Shaping a nanobody against a bacterial DM2 domain-containing protein

The starting design was a 120-residue nanobody set against a largely helical surface of a bacterial DM2 domain-containing protein. All structures and effects described here were predicted by computation and judged at the interface, not measured.

Target sequence: MAKKSTTSTTRKPNAALMKPVQPDEALAKIVGSTPLPRGELTKKLWDYIKKHKLQDETKKTNINADENLKVVFGGKKQVTMFEMTKLVSGHVK

Starting nanobody: QLQLVESGGGLVQPGGSLRLSCEASGFTVDDYAMAWYRQAPGKQRELVAFIFIGDHTIYADSVKGRFTISRDNAKNTVYLQMNSLRPEDTAIYYCAKSSDLDEDPDGIYWGKGTPVTVSS

The two are predicted to dock like this:
């Protein structure tokens, strides 16, 4: 009997995405100090960015740092959305 | 060795639909931010749709309500469903992946692109 051809990528629901993560002190100024799932963290991060108009008007893939985000961005004034997701991930436990 | 292979582009009439696919290898698409960008002749490459870890999505204003980014865990593939296409959507569409956590934070890995032409 032939095996199913489901041996491609071993994609399963990523339970780690549902697990609450703990923002550190710097990130907590943006998303709060309460542990939260990555989806909620992302939502709060974007709520903050929109509220403070931090998305660059010319190159909308870039985020401009205010004083709070600058700490999370390691001192950088502007990062791309991809860089932001990596930097934010370094500020959770 | 990372690879992003885009497909699904082509010629379509205004008002039509296309679904672009971006099959990834060498990493798991659910563990990274992924995006679709486009570049029309003579213009800068611009964001079309972005899907974050945790599946929060962001769209360019020009495509909001018409385009949908999604992923299929079983196929390690990111999609861009494009509905109600307009001539101004004509561009080369690129799939993009963020860097790993331990790599250069500026890094973006780009696919080779798939052309989309919307013309009557």

Residues are numbered sequentially along each chain, not by an antibody scheme. The nanobody surrounded target F82 with A35 from CDR1, Y37 from the framework, F50 from CDR2, and A96, S98 and I108 from CDR3. Its CDR2 residues F52, H56 and I58 lay against target W46, while I53 met target L17 and R38 and made a backbone hydrogen bond to T42. In CDR1, D30 formed a salt bridge with target R11 and D31 a hydrogen bond with target N14. Each round edited the working design, the best nanobody up to that point.

The first round tried F50Y, which was expected to reduce affinity. Binder F50 had rested on target M81 and F82, whereas the tyrosine variant could not be placed reliably. A hydroxyl may be costly to bury against such nonpolar neighbours.

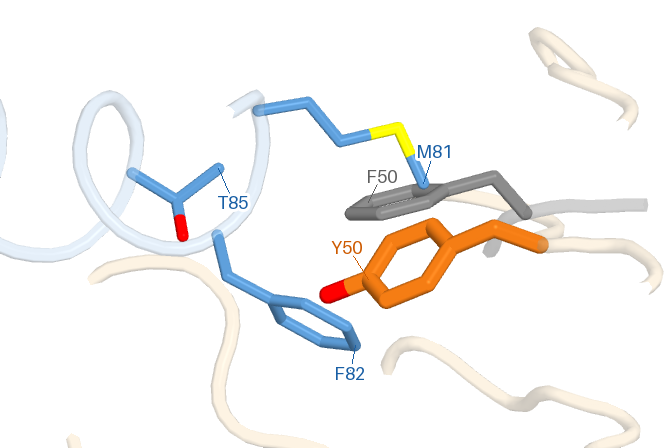
F50Y near target M81, F82 and T85, with the old side chain gray, the new one orange and target residues blue. Each close-up shows one of several predicted models, with close polar atoms joined by dashes; the text counts only contacts that most of the models share.

D102L, in CDR3, lowered the expected affinity. The aspartate had held no lasting contact with the target, and the leucine variant had no dependable pose, so the contacts did not explain the loss.

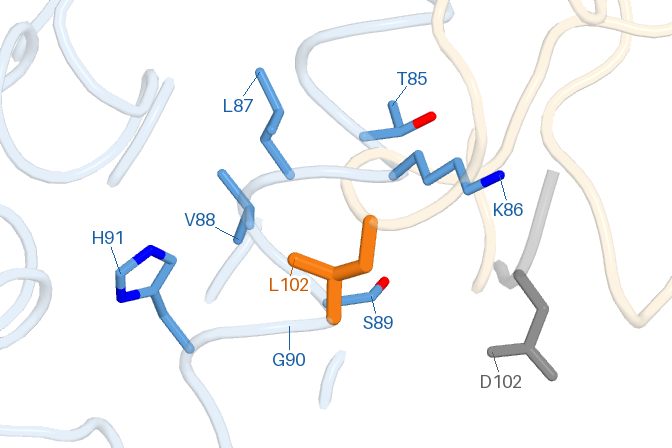
D102L laid onto the earlier pose, near target T85 through H91.

Next came A96D, and predicted affinity fell. Binder A96 had sat against target F82, and with aspartate the binding arrangement became uncertain. A charge beside that ring would probably have to shed water without finding a polar partner.

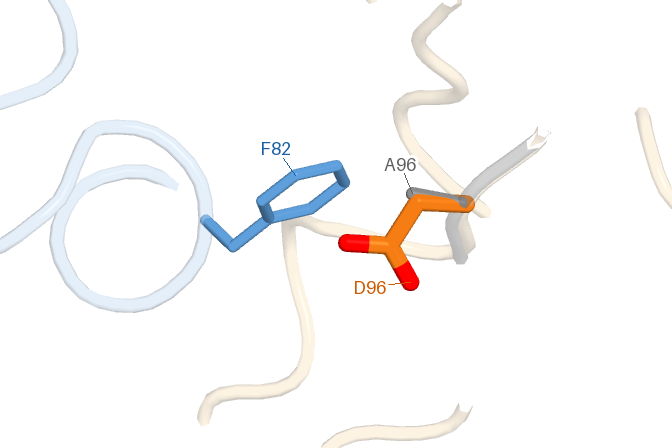
A96D superimposed on the earlier pose, beside target F82.

The pair F52V/D106A was expected to weaken binding. Binder F52 had touched target T42, W46 and M84, while D106 had no consistent partner. The variant found no convincing pose. Valine may have been too short to replace the ring, although this round could not separate the edits.

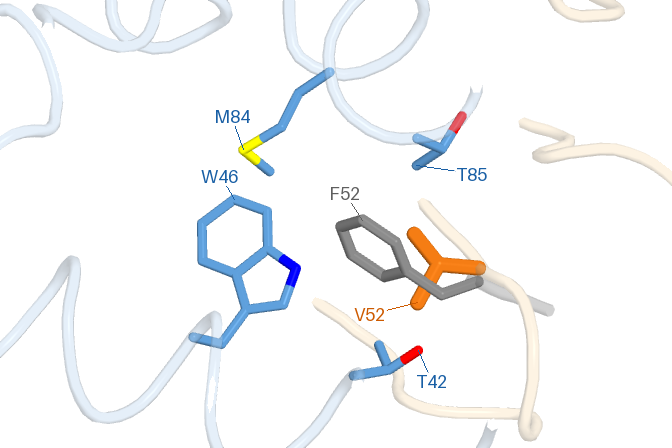
F52V with target T42, W46, M84 and T85.

H56F, in CDR2, was expected to enhance affinity and entered the working design. Histidine had met only target W46, but phenylalanine also reached T42 and K43. The pose shifted, and binder I53 gave up its contact with target L17 and its backbone hydrogen bond to T42. A larger, less polar ring plausibly suited the tryptophan and the nonpolar parts of threonine and lysine well enough to outweigh those losses.

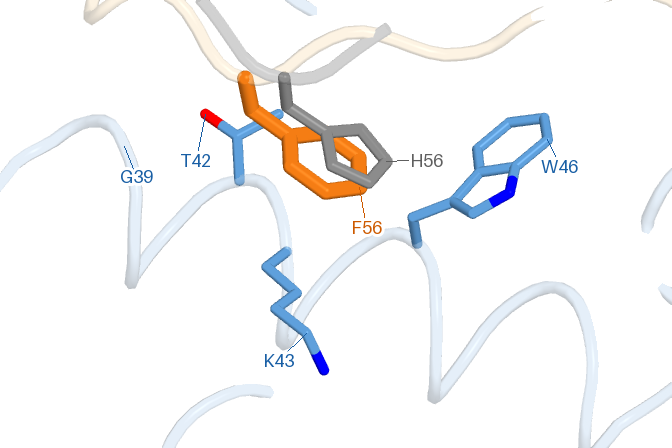
H56F among target G39, T42, K43 and W46.

With F56R/D102P, expected affinity dropped sharply. The ring covering target T42, K43 and W46 was gone, binder D102 had offered no steady contact to lose, and no reliable pose emerged. Arginine could be repelled by target K43, and proline could distort CDR3, but neither effect was isolated.

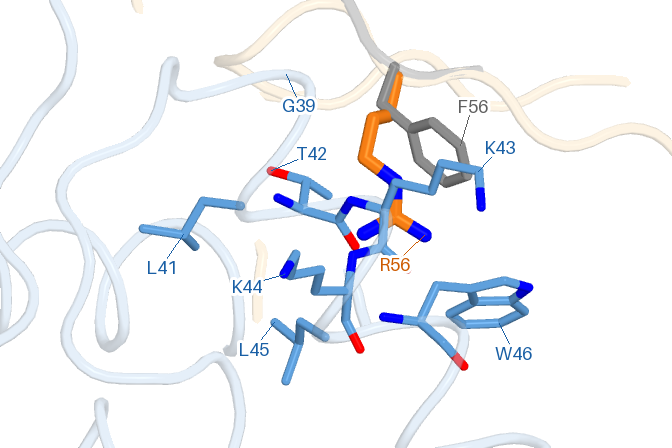
F56R laid onto the earlier pose, near target T42, K43 and W46.

F50Y was then tried in the design carrying F56, where it was expected to reduce affinity greatly. Binder F50 had been lying against target M81, F82 and T85, and the variant's placement was again unresolved. The same direction in both backgrounds suggested that this site had little tolerance for a hydroxyl.

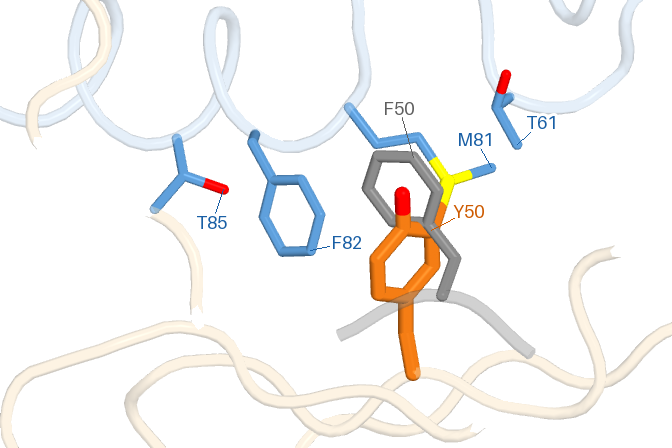
F50Y with target T61, M81, F82 and T85.

The CDR3 edit G107S reduced predicted affinity. Glycine had only grazed target F82, and the serine variant gave no trustworthy pose. So faint a contact explained little, though the loop may have needed glycine's backbone freedom.

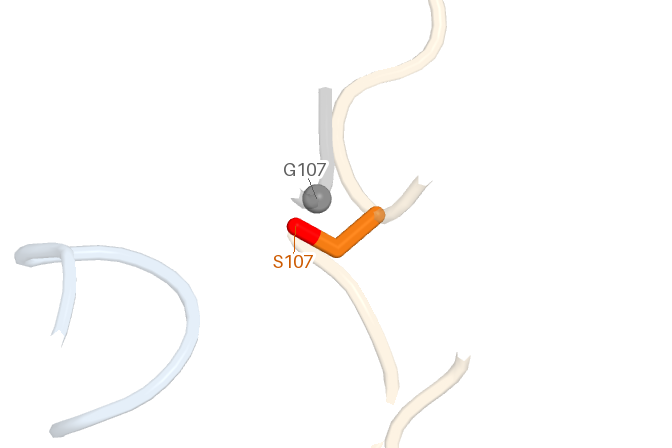
G107S superimposed on the earlier pose.

F56Y was expected to leave affinity about unchanged, and the working design kept phenylalanine. Tyrosine covered the same target residues, T42, K43 and W46, and binder F52 picked up a contact with W46. The six-membered ring seemed to be what mattered here, with the hydroxyl tolerated but adding no clear benefit.

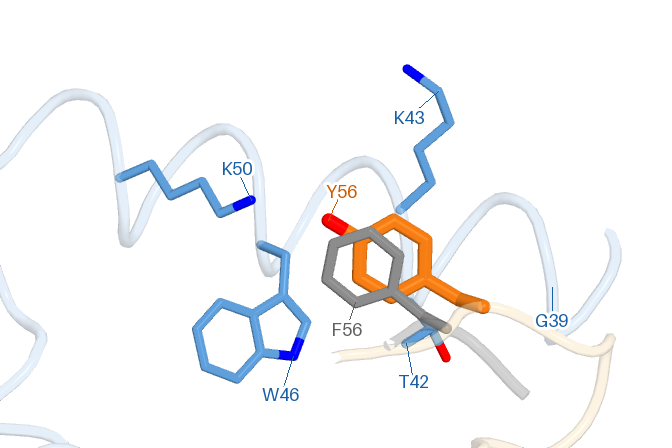
F56Y alongside target T42, K43, W46 and K50.

F56H/D106A brought a large fall in expected affinity. Binder F56 had covered target T42, K43 and W46, whereas D106 had merely brushed T80, and the variant could not be positioned with confidence. The return to histidine was the likelier cause, since it undid an earlier gain, but the pair alone could not establish that.

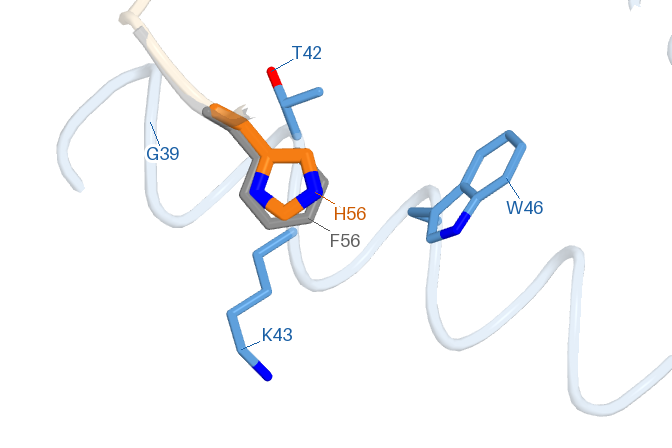
F56H laid onto the earlier pose, with target G39, T42, K43 and W46.

The neighbouring edits F52L/I53L were expected to reduce affinity. Binder F52 had leaned on target T42, M84 and T85, and I53 on R38, but the variant had no well-defined pose. Both replacements were still hydrophobic, which suggested that shape mattered at one or both positions.

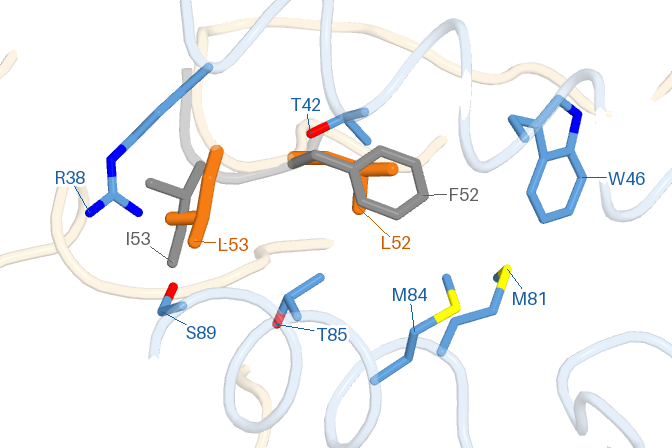
F52L/I53L superimposed on the earlier pose, near target R38, T42, M84 and T85.

For S98T, the prediction was a steep loss of affinity. Serine had fitted against target F82, and with threonine the complex could not be modelled reliably. Threonine adds a methyl group close to the backbone, and there may have been no room for it beside the ring.

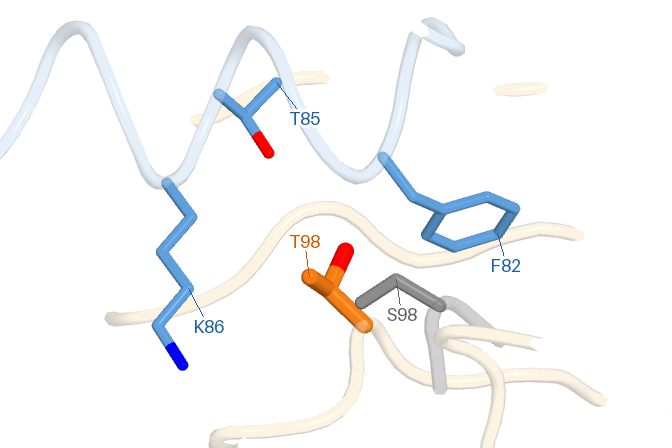
S98T next to target F82, T85 and K86.

On its own, D106A was expected to enhance affinity, and it was carried forward. Aspartate had lightly touched target T80, and alanine lightly touched both T80 and E83. With so little packing involved, removing a negative charge near E83 was a plausible explanation. The result also pointed to F56H, and less directly to F52V, as the harmful edits in the earlier pairs containing D106A.

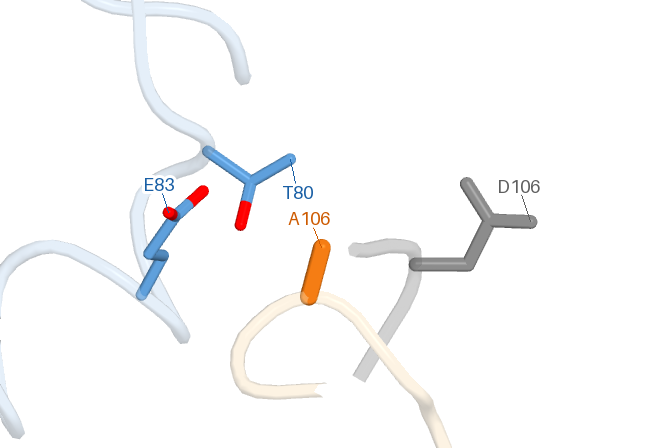
D106A near target T80 and E83, with the old binder laid onto the new pose.

F52T cut the expected affinity severely. The phenylalanine had spanned target T42, M84 and T85, and the threonine variant settled into no clear pose. A short, polar side chain presumably left that surface poorly covered.

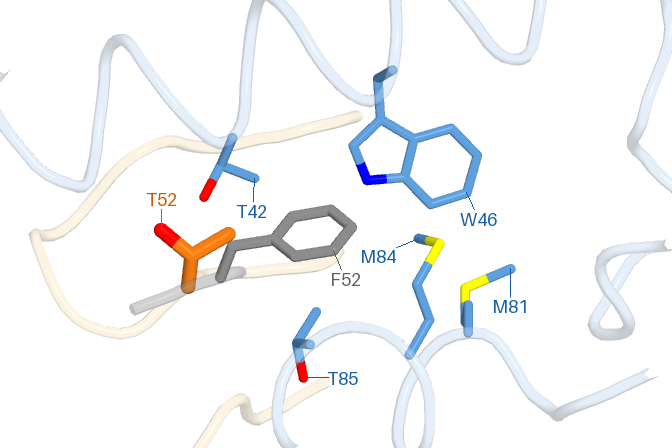
F52T amid target T42, W46, M81, M84 and T85.

Together, S98G/L101D were expected to enhance affinity greatly, and both joined the working design. Where serine had pressed against target F82, glycine only skimmed it, and position 101 stayed in marginal contact with target K86. Elsewhere, binder I53 gained packing against target R38 and T85, while F52 lost T85. Glycine may have relieved crowding, consistent with the threonine result, and aspartate may have been attracted to the lysine. Neither edit was tested alone, so the credit belonged to the pair.

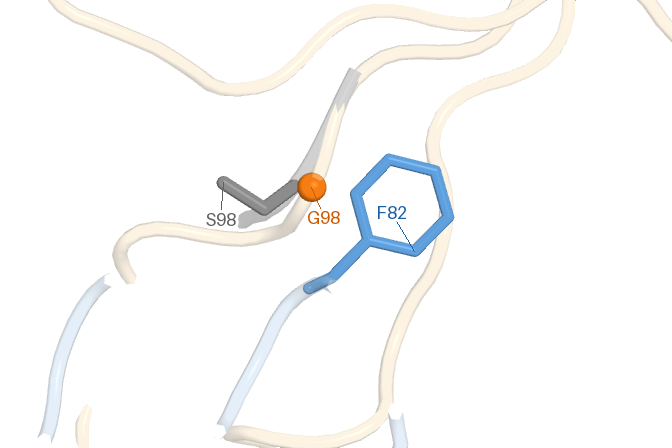
S98G beside target F82.

In CDR1, A33Y was predicted to reduce affinity by a wide margin. Alanine had been tucked against target F82 and T85, and no credible pose was found with tyrosine. A space that suited a methyl group was probably too tight for an aromatic ring.

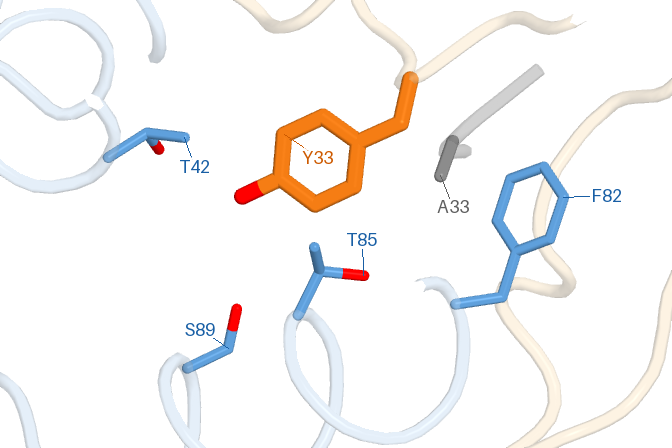
A33Y with target T42, F82, T85 and S89.

After F52Y, expected affinity was far lower. Tyrosine kept target T42 but exchanged M81 and M84 for T85. Binder I53 lost target T85, and F56 lost K43. A new salt bridge from binder D55 to target R11, and packing of binder P105 against target K86 and L87, did not compensate. The hydroxyl may have forced the ring away from the methionines, whose flexible, nonpolar side chains fit well against phenylalanine.

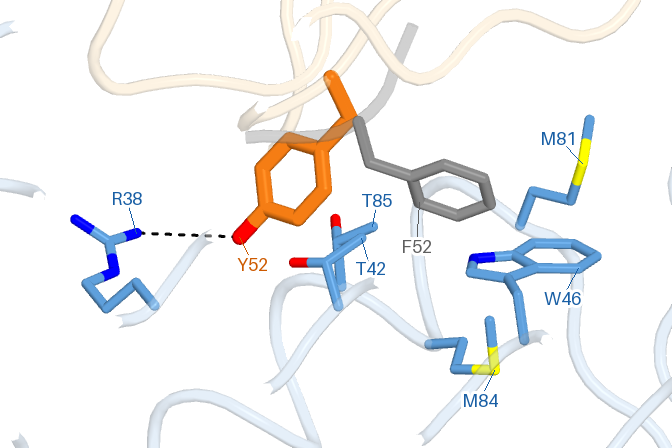
F52Y among target R38, T42, W46, M81, M84 and T85.

The CDR2 edit G54D was expected to reduce affinity substantially. Glycine had made only glancing contact with target L17, R38 and G39. Aspartate lay against G39 and hydrogen-bonded to its backbone and to T42. Around it, target T61 passed from binder L47 to Y37, target T85 passed from binder A33 to F52, and binder I53 lost target R38. The new hydrogen bonds may not have repaid the cost of burying a charge and disturbing the surrounding fit.

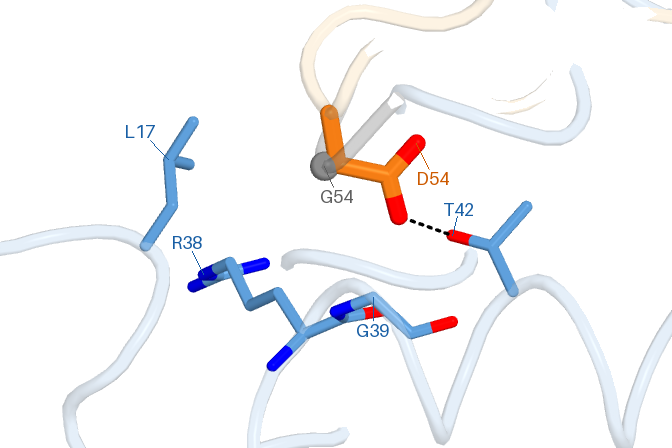
G54D near target L17, R38, G39 and T42.

The best design overall carried H56F/S98G/L101D/D106A. Its interface was modelled with confidence, and its expected affinity was far higher than that of the starting nanobody.

Final nanobody: QLQLVESGGGLVQPGGSLRLSCEASGFTVDDYAMAWYRQAPGKQRELVAFIFIGDFTIYADSVKGRFTISRDNAKNTVYLQMNSLRPEDTAIYYCAKGSDDDEDPAGIYWGKGTPVTVSS

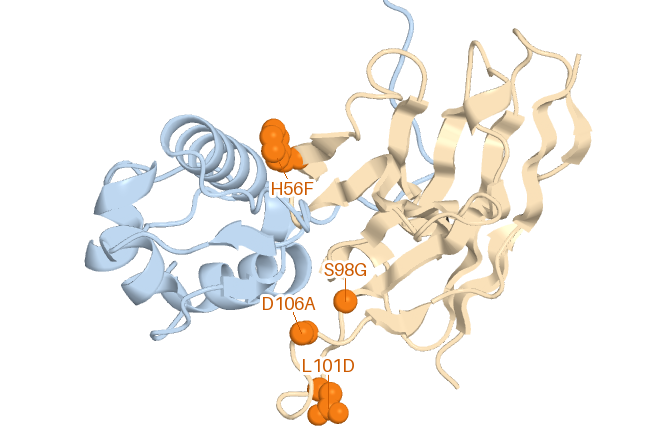
The whole final complex, with the target pale blue, the binder pale orange and side chains that differ from the start as orange spheres.

For this target, the predictions favor a close, largely nonpolar enclosure around target F82, supplied by binder A33, A35, Y37, F50 and I108. Beside it, they favor a hydrophobic CDR2: phenylalanine at 50 against target M81 and F82, phenylalanine at 52 against T42, M81 and M84, and phenylalanine or tyrosine at 56 over T42, K43 and W46. Binder I53 and I58 extend that packing. In the final model, a salt bridge from binder D72 to target R11 and a backbone hydrogen bond from binder S99 to target K86 add polar contacts, though neither position was edited. In CDR3, the preference is for alanine over aspartate at 106, and for glycine at 98 together with aspartate at 101.

The predictions disfavor extra bulk at binder positions 33 and 98, aspartate at 96, leucine at 102, tyrosine at 50 or 52, and smaller side chains at 52. They also favor keeping the glycines at 54 and 107. On this surface, preserving the fit of the aromatic rings appears to count for more than adding a hydrogen bond or salt bridge at its expense.